An aspartate in a loop just beyond a helix is the most distinctive residue of the site considered here, placing a negative charge beside a patch of valine, leucine and alanine side chains. The target is an NlpC/P60 domain-containing protein from Bacteroidota, possibly represented by just one of its domains, and the binder is a 66-residue minibinder. Every structure is a prediction, and every statement about binding is inferred from those structures without measurement.

Target sequence: MLNSSAAVEKASAIQLKYAVLLDTEVETLENDPLLSHVDEWYGTRYRLGGTTKKGIDCSAFVQAVYLSAFALSLPRTAREQYKASRIISSTELKEGDLVFFNTRGGVSHVGIYLQNNKFIHASTSQGVTVSDMFDSYYMRRFIGAGRIEKTEASR

Starting binder: QRLDELREVLPFLNKHLRRRRAKLRRLAESDDDDGDDDDEVLEYNERIIERNEKLRAILIAILRRQ

The two are predicted to dock like this:
């Protein structure tokens, strides 16, 4: 069902917000616990080197979300996060995968893929926001996609 | 409560509809000549606006009923 009255009546405010942000229907967002974790940061100002609600940078945002949503500690920088991930084709992107961009030289920007070519990231101009990978600015700067694998500890 | 959370969605949705309509106007009034790709971009943005207007209508009906 595509934004059926029944689905909209059942949807949480977060599902409705992200249906709008992701250009999708609420039905695609059922049982999506990642959304509350990214939404906690939505609108937070950008600050290079920042790690808090007073200001956060791109890789610290990814770090914070991965810790709260997945209990995974990622390295501090976008470059390190890229090296820690398994590189995948952009056609294999799934919710939670990382997308990397060259905005300031090399691997210098990172976001969390959600769906429908949309990713959430700490933007220098807009703070934590949802952007489209096919916007010309991001498309021209796209480096690659990476997946963080949970590494099983020695048993 | 649920109703209070839904009430907060409405201004957010209205803001995004305004932004999307402004984008559509700029795309429709652009004097570029990229050809057929412009028609597809216009139609995509029109579909998103239509979807979100229908969502808005449903949300308003829910809020009025309560």

On the binder's first helix, R2 hydrogen-bonds to the backbone of target E9 and A11. Binder V9, F12, L13 and H16 cover the target surface formed by A13, L16, K17, V20 and L21, and binder R20 forms a salt bridge with the aspartate, D23. From the second helix, Y44, I48 and R51 also reach target D23, with R51 extending to target T24 and E25. Binder L55, I58 and I62 lie along target V8, and binder R65 pairs with target E9. Each round edits the best binder so far, called the parent sequence, and is judged against it.

The first round makes R20→K + K54→R, and predicted binding goes down. Lysine keeps the salt bridge to target D23, and binder position 54 has no lasting contact with either side chain. Both edits conserve charge, and the contacts do not explain the decline.

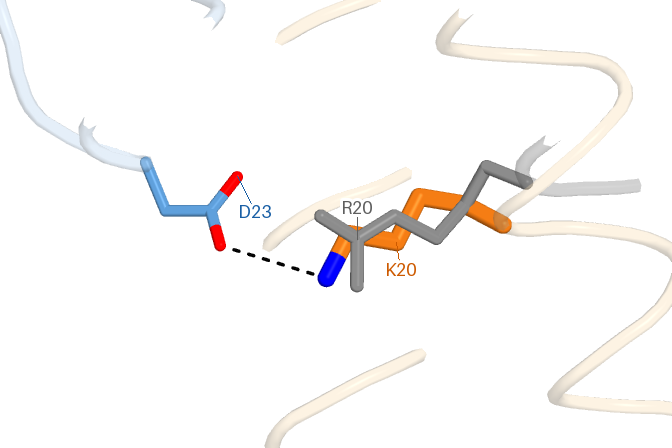
R20→K beside target D23, with the old side chain in gray, the new one in orange and target residues in blue. Only one of the repeated predictions is pictured each time, with dashes for its possible hydrogen bonds; some don't hold up in repeat predictions, and the text doesn't count them.

With the parent sequence as the baseline, R2→F + F12→D + I48→D + N52→R greatly lowers predicted affinity. The variant cannot be placed reliably on the target. Phenylalanine cannot supply the side-chain hydrogen bonds of binder R2. In the old pose, D12 would bring a charge to target V20 and L21, and D48 would face the like charge of target D23. Any of these could contribute.

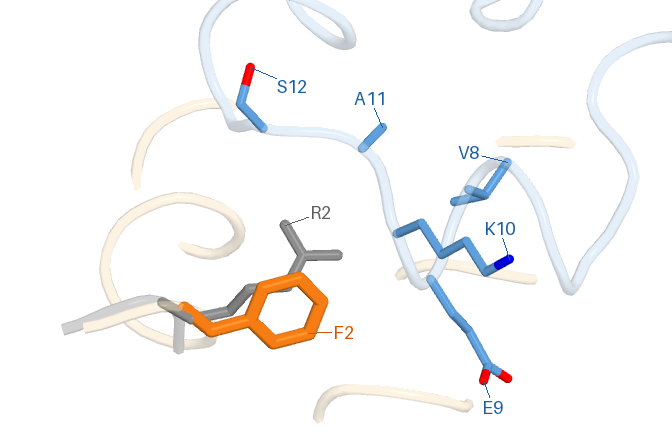
R2→F, with the variant laid onto the earlier pose, near target V8, E9, K10, A11 and S12.

Round three pairs R20→K + S30→A, and computed binding is down relative to the parent sequence. The bridge to target D23 again survives, while binder position 30 sits in a loop off the interface. The shared lysine is a suspect in rounds one and three, although no lost contact implicates it.

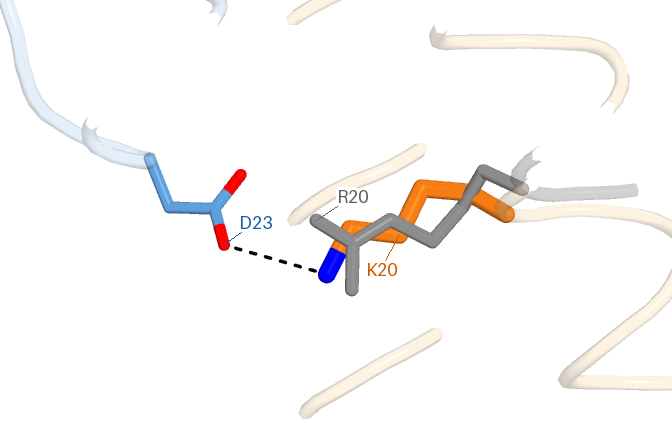
R20→K with target D23.

The expectation for H16→M + D39→Q + K54→R is stronger binding. Binder H16 lies against target V20 and L21, whereas methionine concentrates on V20, a nonpolar partner plausibly suited to its flexible, nonpolar chain. Binder R54 now hydrogen-bonds to the backbone of target N3, and Q39 stays clear of the target. The credit cannot be divided, and all three edits enter the parent sequence.

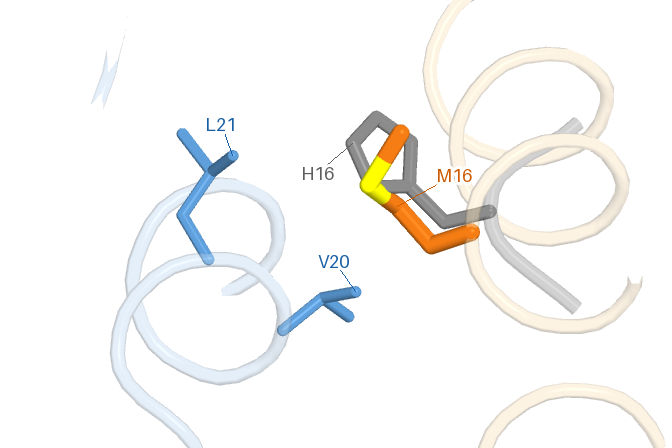
H16→M with target V20 and L21.

Under R20→K + V41→K, predicted binding stays about where it is. Binder K20 keeps the bridge to target D23 and adds a hydrogen bond to the backbone of target V20, but binder Y44 loses its bond to D23. The gain and loss may offset each other. Binder K41 does not engage the target, and neither edit is retained.

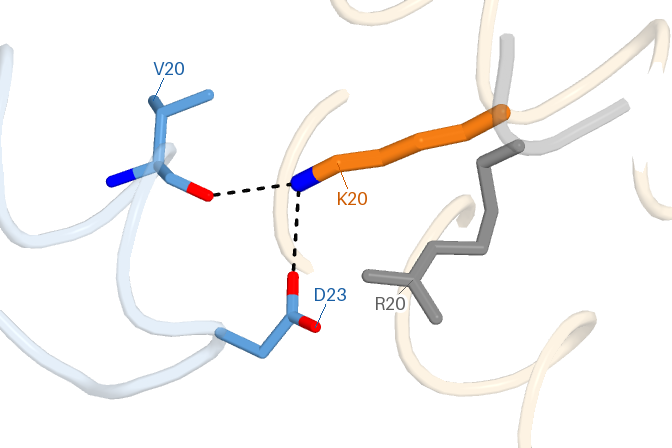
R20→K with target V20 and D23.

Against the same baseline, R20→H + N45→L sharply lowers computed affinity. Histidine is shorter than arginine and mostly uncharged at neutral pH, and it only grazes target D23. Since binder position 45 is off the interface, the missing salt bridge is the likelier cause. A new contact between binder E5 and target A13 does not compensate.

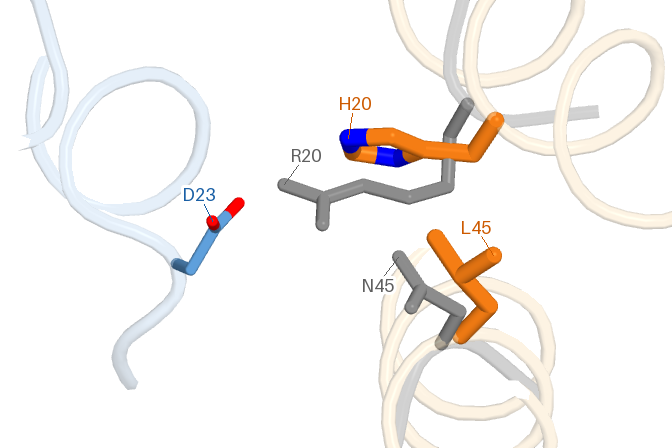
R20→H + N45→L with target D23.

Round seven introduces E40→G + I48→P + R56→Q, with modelled binding below that of the parent sequence. Proline still touches target D23, but binder R20 and Y44 lose their polar links to it. New contacts join binder R20 to the backbone of target V20, binder E5 to target A13, and binder K23 to target D135. Positions 40 and 56 do not meet the target, but glycine and proline both destabilize helices and may unsettle the binder's second one.

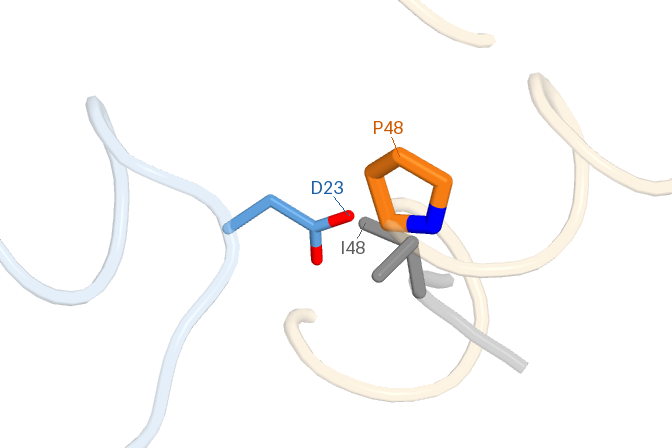
I48→P with target D23.

The combination L6→F + F12→L + L13→F + N52→E is expected to weaken binding greatly. No dependable pose emerges. In the parent sequence, binder F12 spans target K17, V20 and L21, L13 rests on target V20, and L6 and N52 only skim the surface. The first-helix edits stay hydrophobic but redistribute bulk, which suggests that shape matters here as well as polarity.

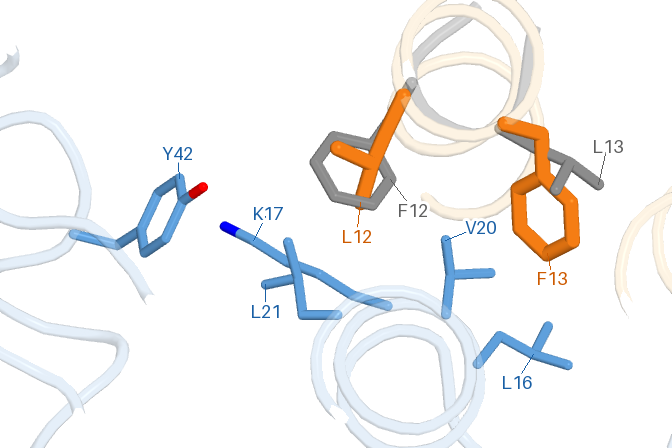
F12→L + L13→F with target L16, K17, V20, L21 and Y42.

For V9→L + Y44→E + R51→V + I62→E, predicted binding falls a long way. Valine gives up the hold of binder R51 on the backbone of target D23 and on T24 and E25, touching target L2 instead. Binder E44 loses the tyrosine's bond to D23, and E62 puts a negative charge near target E9. Binder L9 shifts from target A13 and L16 to L16 and K17. The acidic parts of the site thus lose partners and gain a likely repulsion.

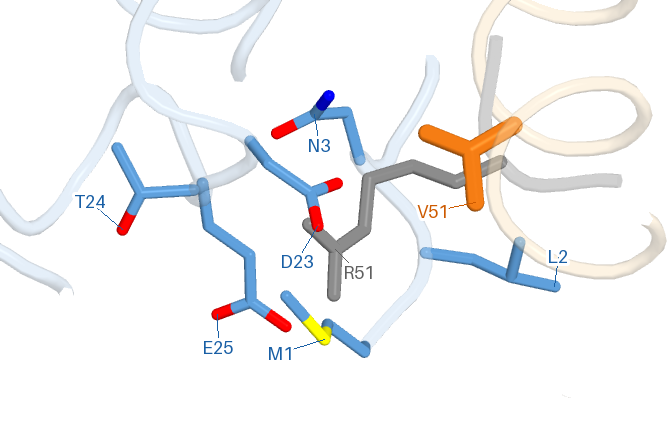
R51→V with target M1, L2, N3, D23, T24 and E25.

Relative to the parent sequence, D32→G + L42→I + I48→P lowers predicted affinity. Binder positions 32 and 42 lie outside the interface. As in round seven, R20 and Y44 release target D23, with R20 turning to the backbone of target V20 and Y44 this time to target D132. The repetition points to proline disturbing the binder around D23.

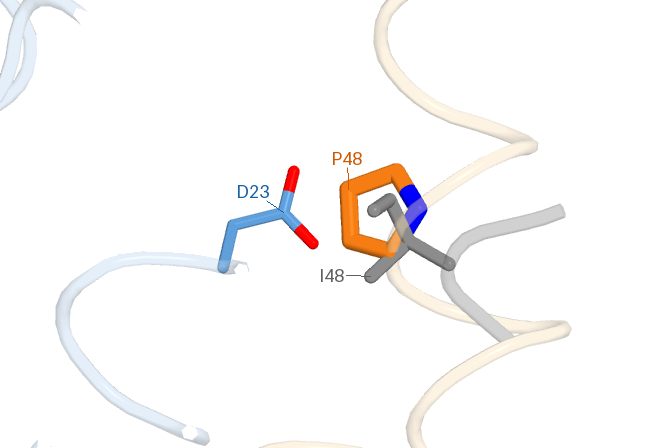
I48→P with target D23.

Round eleven applies R20→K + S30→A to the current parent sequence, and computed binding is essentially flat. Binder K20 reaches both target D23 and the V20 backbone, while binder Y44 loses D23 and R51 loses target T24. A30 remains remote. The same pair fares worse in round three, so its effect may depend on the surrounding sequence. It is not carried forward.

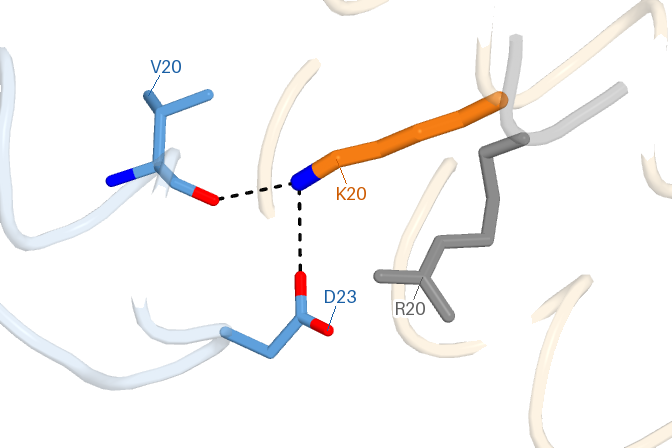
R20→K with target V20 and D23.

The prediction for E5→K + L6→I + R51→W + R54→M is weaker binding. Binder W51 spreads over target M1, N3, A19, D23 and T24 but cannot form the arginine's salt bridge to E25. Binder M54 trades a hydrogen bond to target N3 for contact with L2, and I6 remains marginal. Binder K5 takes over the backbone bonds to target E9 and A11 from binder R2. Even with added contacts at target D132 and D135, broader coverage apparently fails to replace the arginines' interactions.

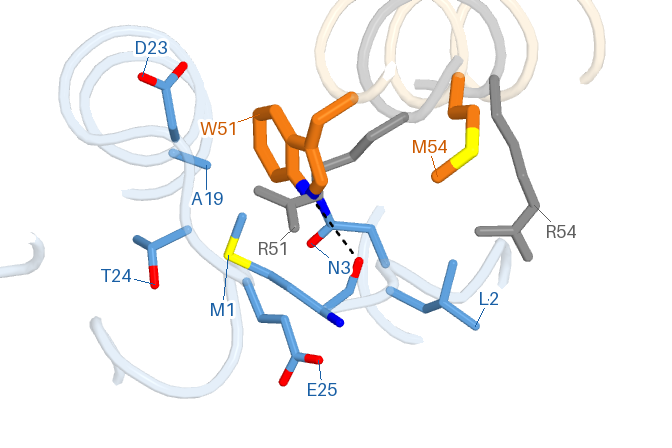
R51→W + R54→M with target M1, L2, N3, A19, D23, T24 and E25.

With A28→Q + L42→I, predicted binding goes up. Neither position, one on each binder helix, contacts the target before or after. Binder Y44 now also rests against target D23, so a subtle adjustment of the helices is possible, but the contacts offer little explanation. Both edits join the parent sequence.

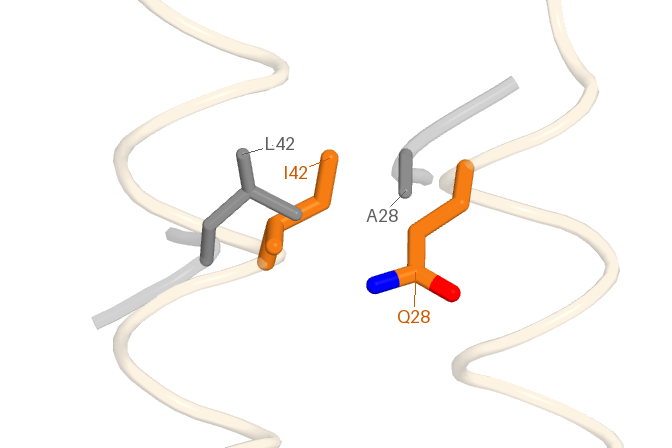
A28→Q + L42→I, with no target residue close enough to be drawn.

From this baseline, E5→I + F12→Y + I48→K + R51→E lowers computed affinity by a wide margin. Binder K48 gains a salt bridge to target D23, and I5 settles on target A13. However, Y12 leaves target K17 and V20 for L21 and Y42, and binder Y44 loses D23. Binder E51 abandons target D23, T24 and E25 for L2, as might be expected when an acid replaces a base beside acidic residues.

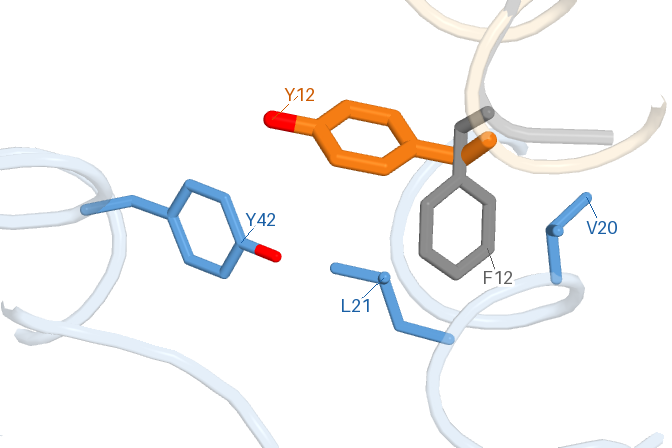
F12→Y, with the old binder laid onto the new pose, near target V20, L21 and Y42.

Round fifteen combines L13→V + R20→K + I48→N + N52→D, and modelled binding is up on the parent sequence. The smaller V13 largely withdraws from target V20, while binder D52 moves against it and K20 bonds to its backbone, still bridging to target D23. Binder N48 keeps the contact with D23 and may be a better polar neighbour for it. Elsewhere, binder Y44 switches from D23 to target N116, L55 moves from target V8 to L16, and R51 adds target N3. This rearrangement seems to outweigh the like charges of binder D52 and target D23. All four edits are retained, with no single one shown to be responsible.

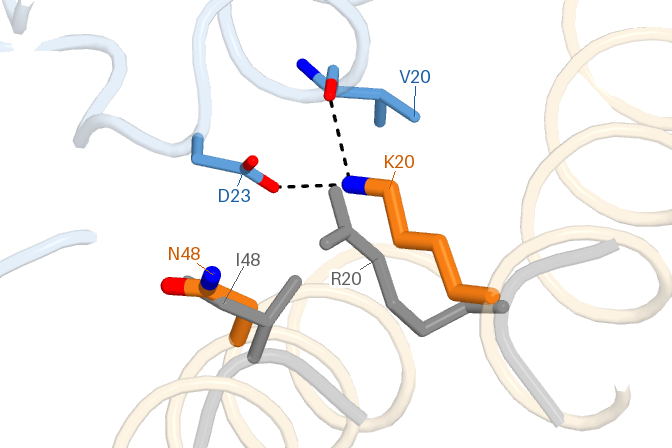
R20→K + I48→N with target V20 and D23.

The set E8→A + V13→T + K20→R + N48→V is expected to weaken binding substantially. Binder R20 keeps the salt bridge but lacks the lysine's bond to the target V20 backbone. V48 still touches target D23, T13 only brushes target V20, and A8 is off the interface. Binder Y44 regains D23, but R2 loses the backbone of target E9 and A11, and R51 loses target N3. These scattered losses suggest a shift of the whole binder.

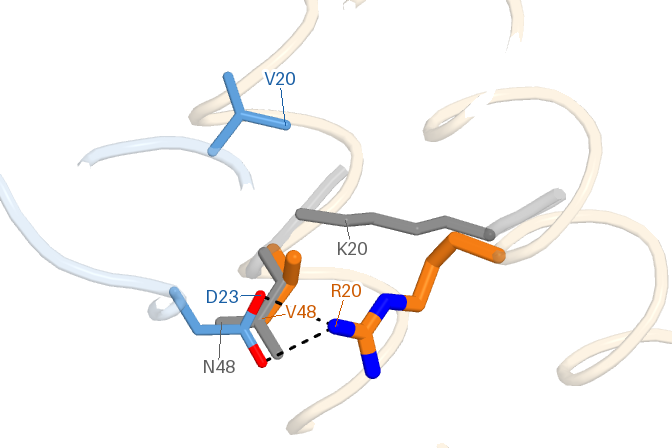
K20→R + N48→V with target V20 and D23.

After D37→E + E40→G + E43→A, predicted binding is about unchanged. All three positions lie early in the binder's second helix, out of contact with the target, and the only loss is between binder R51 and target N3. The region appears tolerant, even of the glycine used in round seven. The parent sequence stands.

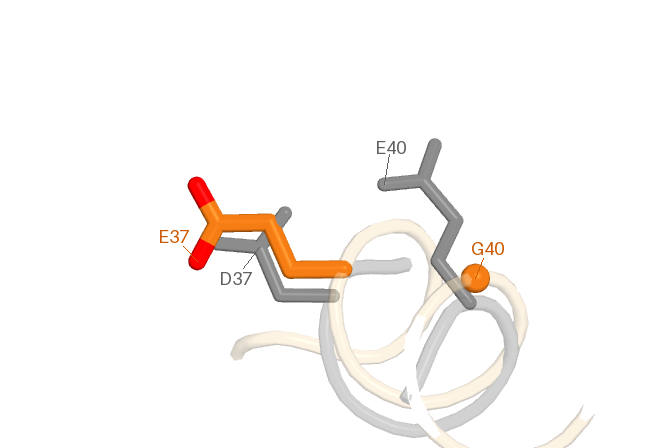
D37→E + E40→G, with no target residue close enough to be drawn.

Taking that sequence as the baseline, K20→H + N48→Y + R51→N + I62→Y greatly reduces predicted affinity. Binder H20 lets go of target V20 and D23, and the short, neutral N51 exchanges the arginine's network for contact with target L2. The tyrosines at 48 and 62 preserve contact with target D23 and E9, respectively. Removing the positive partners of target D23 and E25 is the most plausible cause.

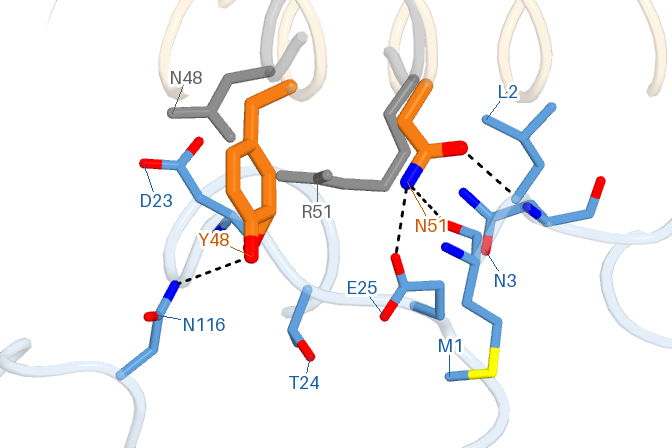
R51→N + N48→Y with target M1, L2, N3, D23, T24, E25 and N116.

Round nineteen makes Y44→H + D52→E + I62→Q, with computed binding level with the parent sequence. Binder H44 loses the bond to target N116, whereas Q62 keeps contact with target E9 and adds a bond to its backbone. Binder E52 stays on target V20 without the close approach to the charge of D23. Gains and losses may cancel, and the edits are not kept.

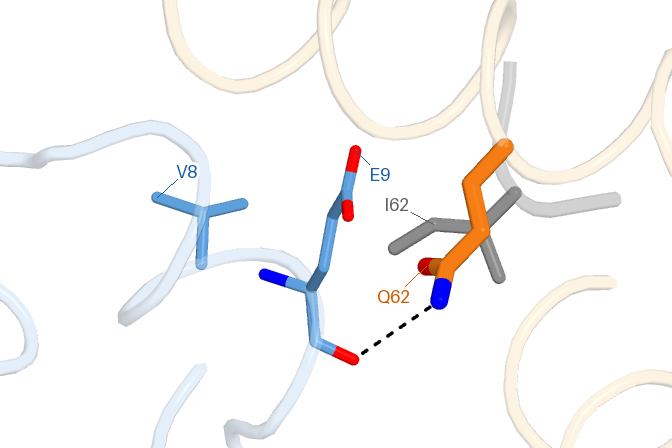
I62→Q with target V8 and E9.

The best design is therefore that of round fifteen, carrying L13→V + H16→M + R20→K + A28→Q + D39→Q + L42→I + I48→N + N52→D + K54→R. Its interface is modelled with confidence, and it is predicted to bind far better than the starting binder.

Final binder: QRLDELREVLPFVNKMLRRKRAKLRRLQESDDDDGDDDQEVIEYNERNIERDERLRAILIAILRRQ

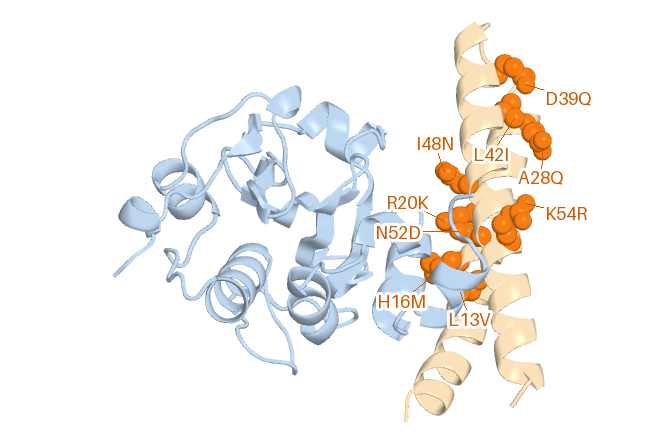
The final complex, with the target in pale blue, the binder in pale orange and side chains that differ from the start as orange spheres.

For this target, the predictions favor long, positive side chains facing the acidic loop. Binder position 20 needs lysine or arginine for target D23, with the better choice depending on context. Position 51 favors arginine, which reaches both the D23 backbone and the E25 carboxylate. Every variant replacing R51 fares worse, though always alongside other edits. At the other end of the site, the best design keeps R2 for the backbone of target E9 and A11, and R65 for the charge of E9.

Between these polar anchors, the predictions favor a closely fitted nonpolar surface: binder L6 and V9 at target A13, F12 at K17, L21 and Y42, M16 at V20, L55 at L16 and V20, and I58 at S5 and V8. Asparagine at binder position 48 and aspartate at 52 work as part of a combination, while positions 44 and 62 appear to allow some polar substitution. The choices to avoid are histidine at 20, proline at 48, loss of F12 or R51, and probably an acid at 62 beside target E9.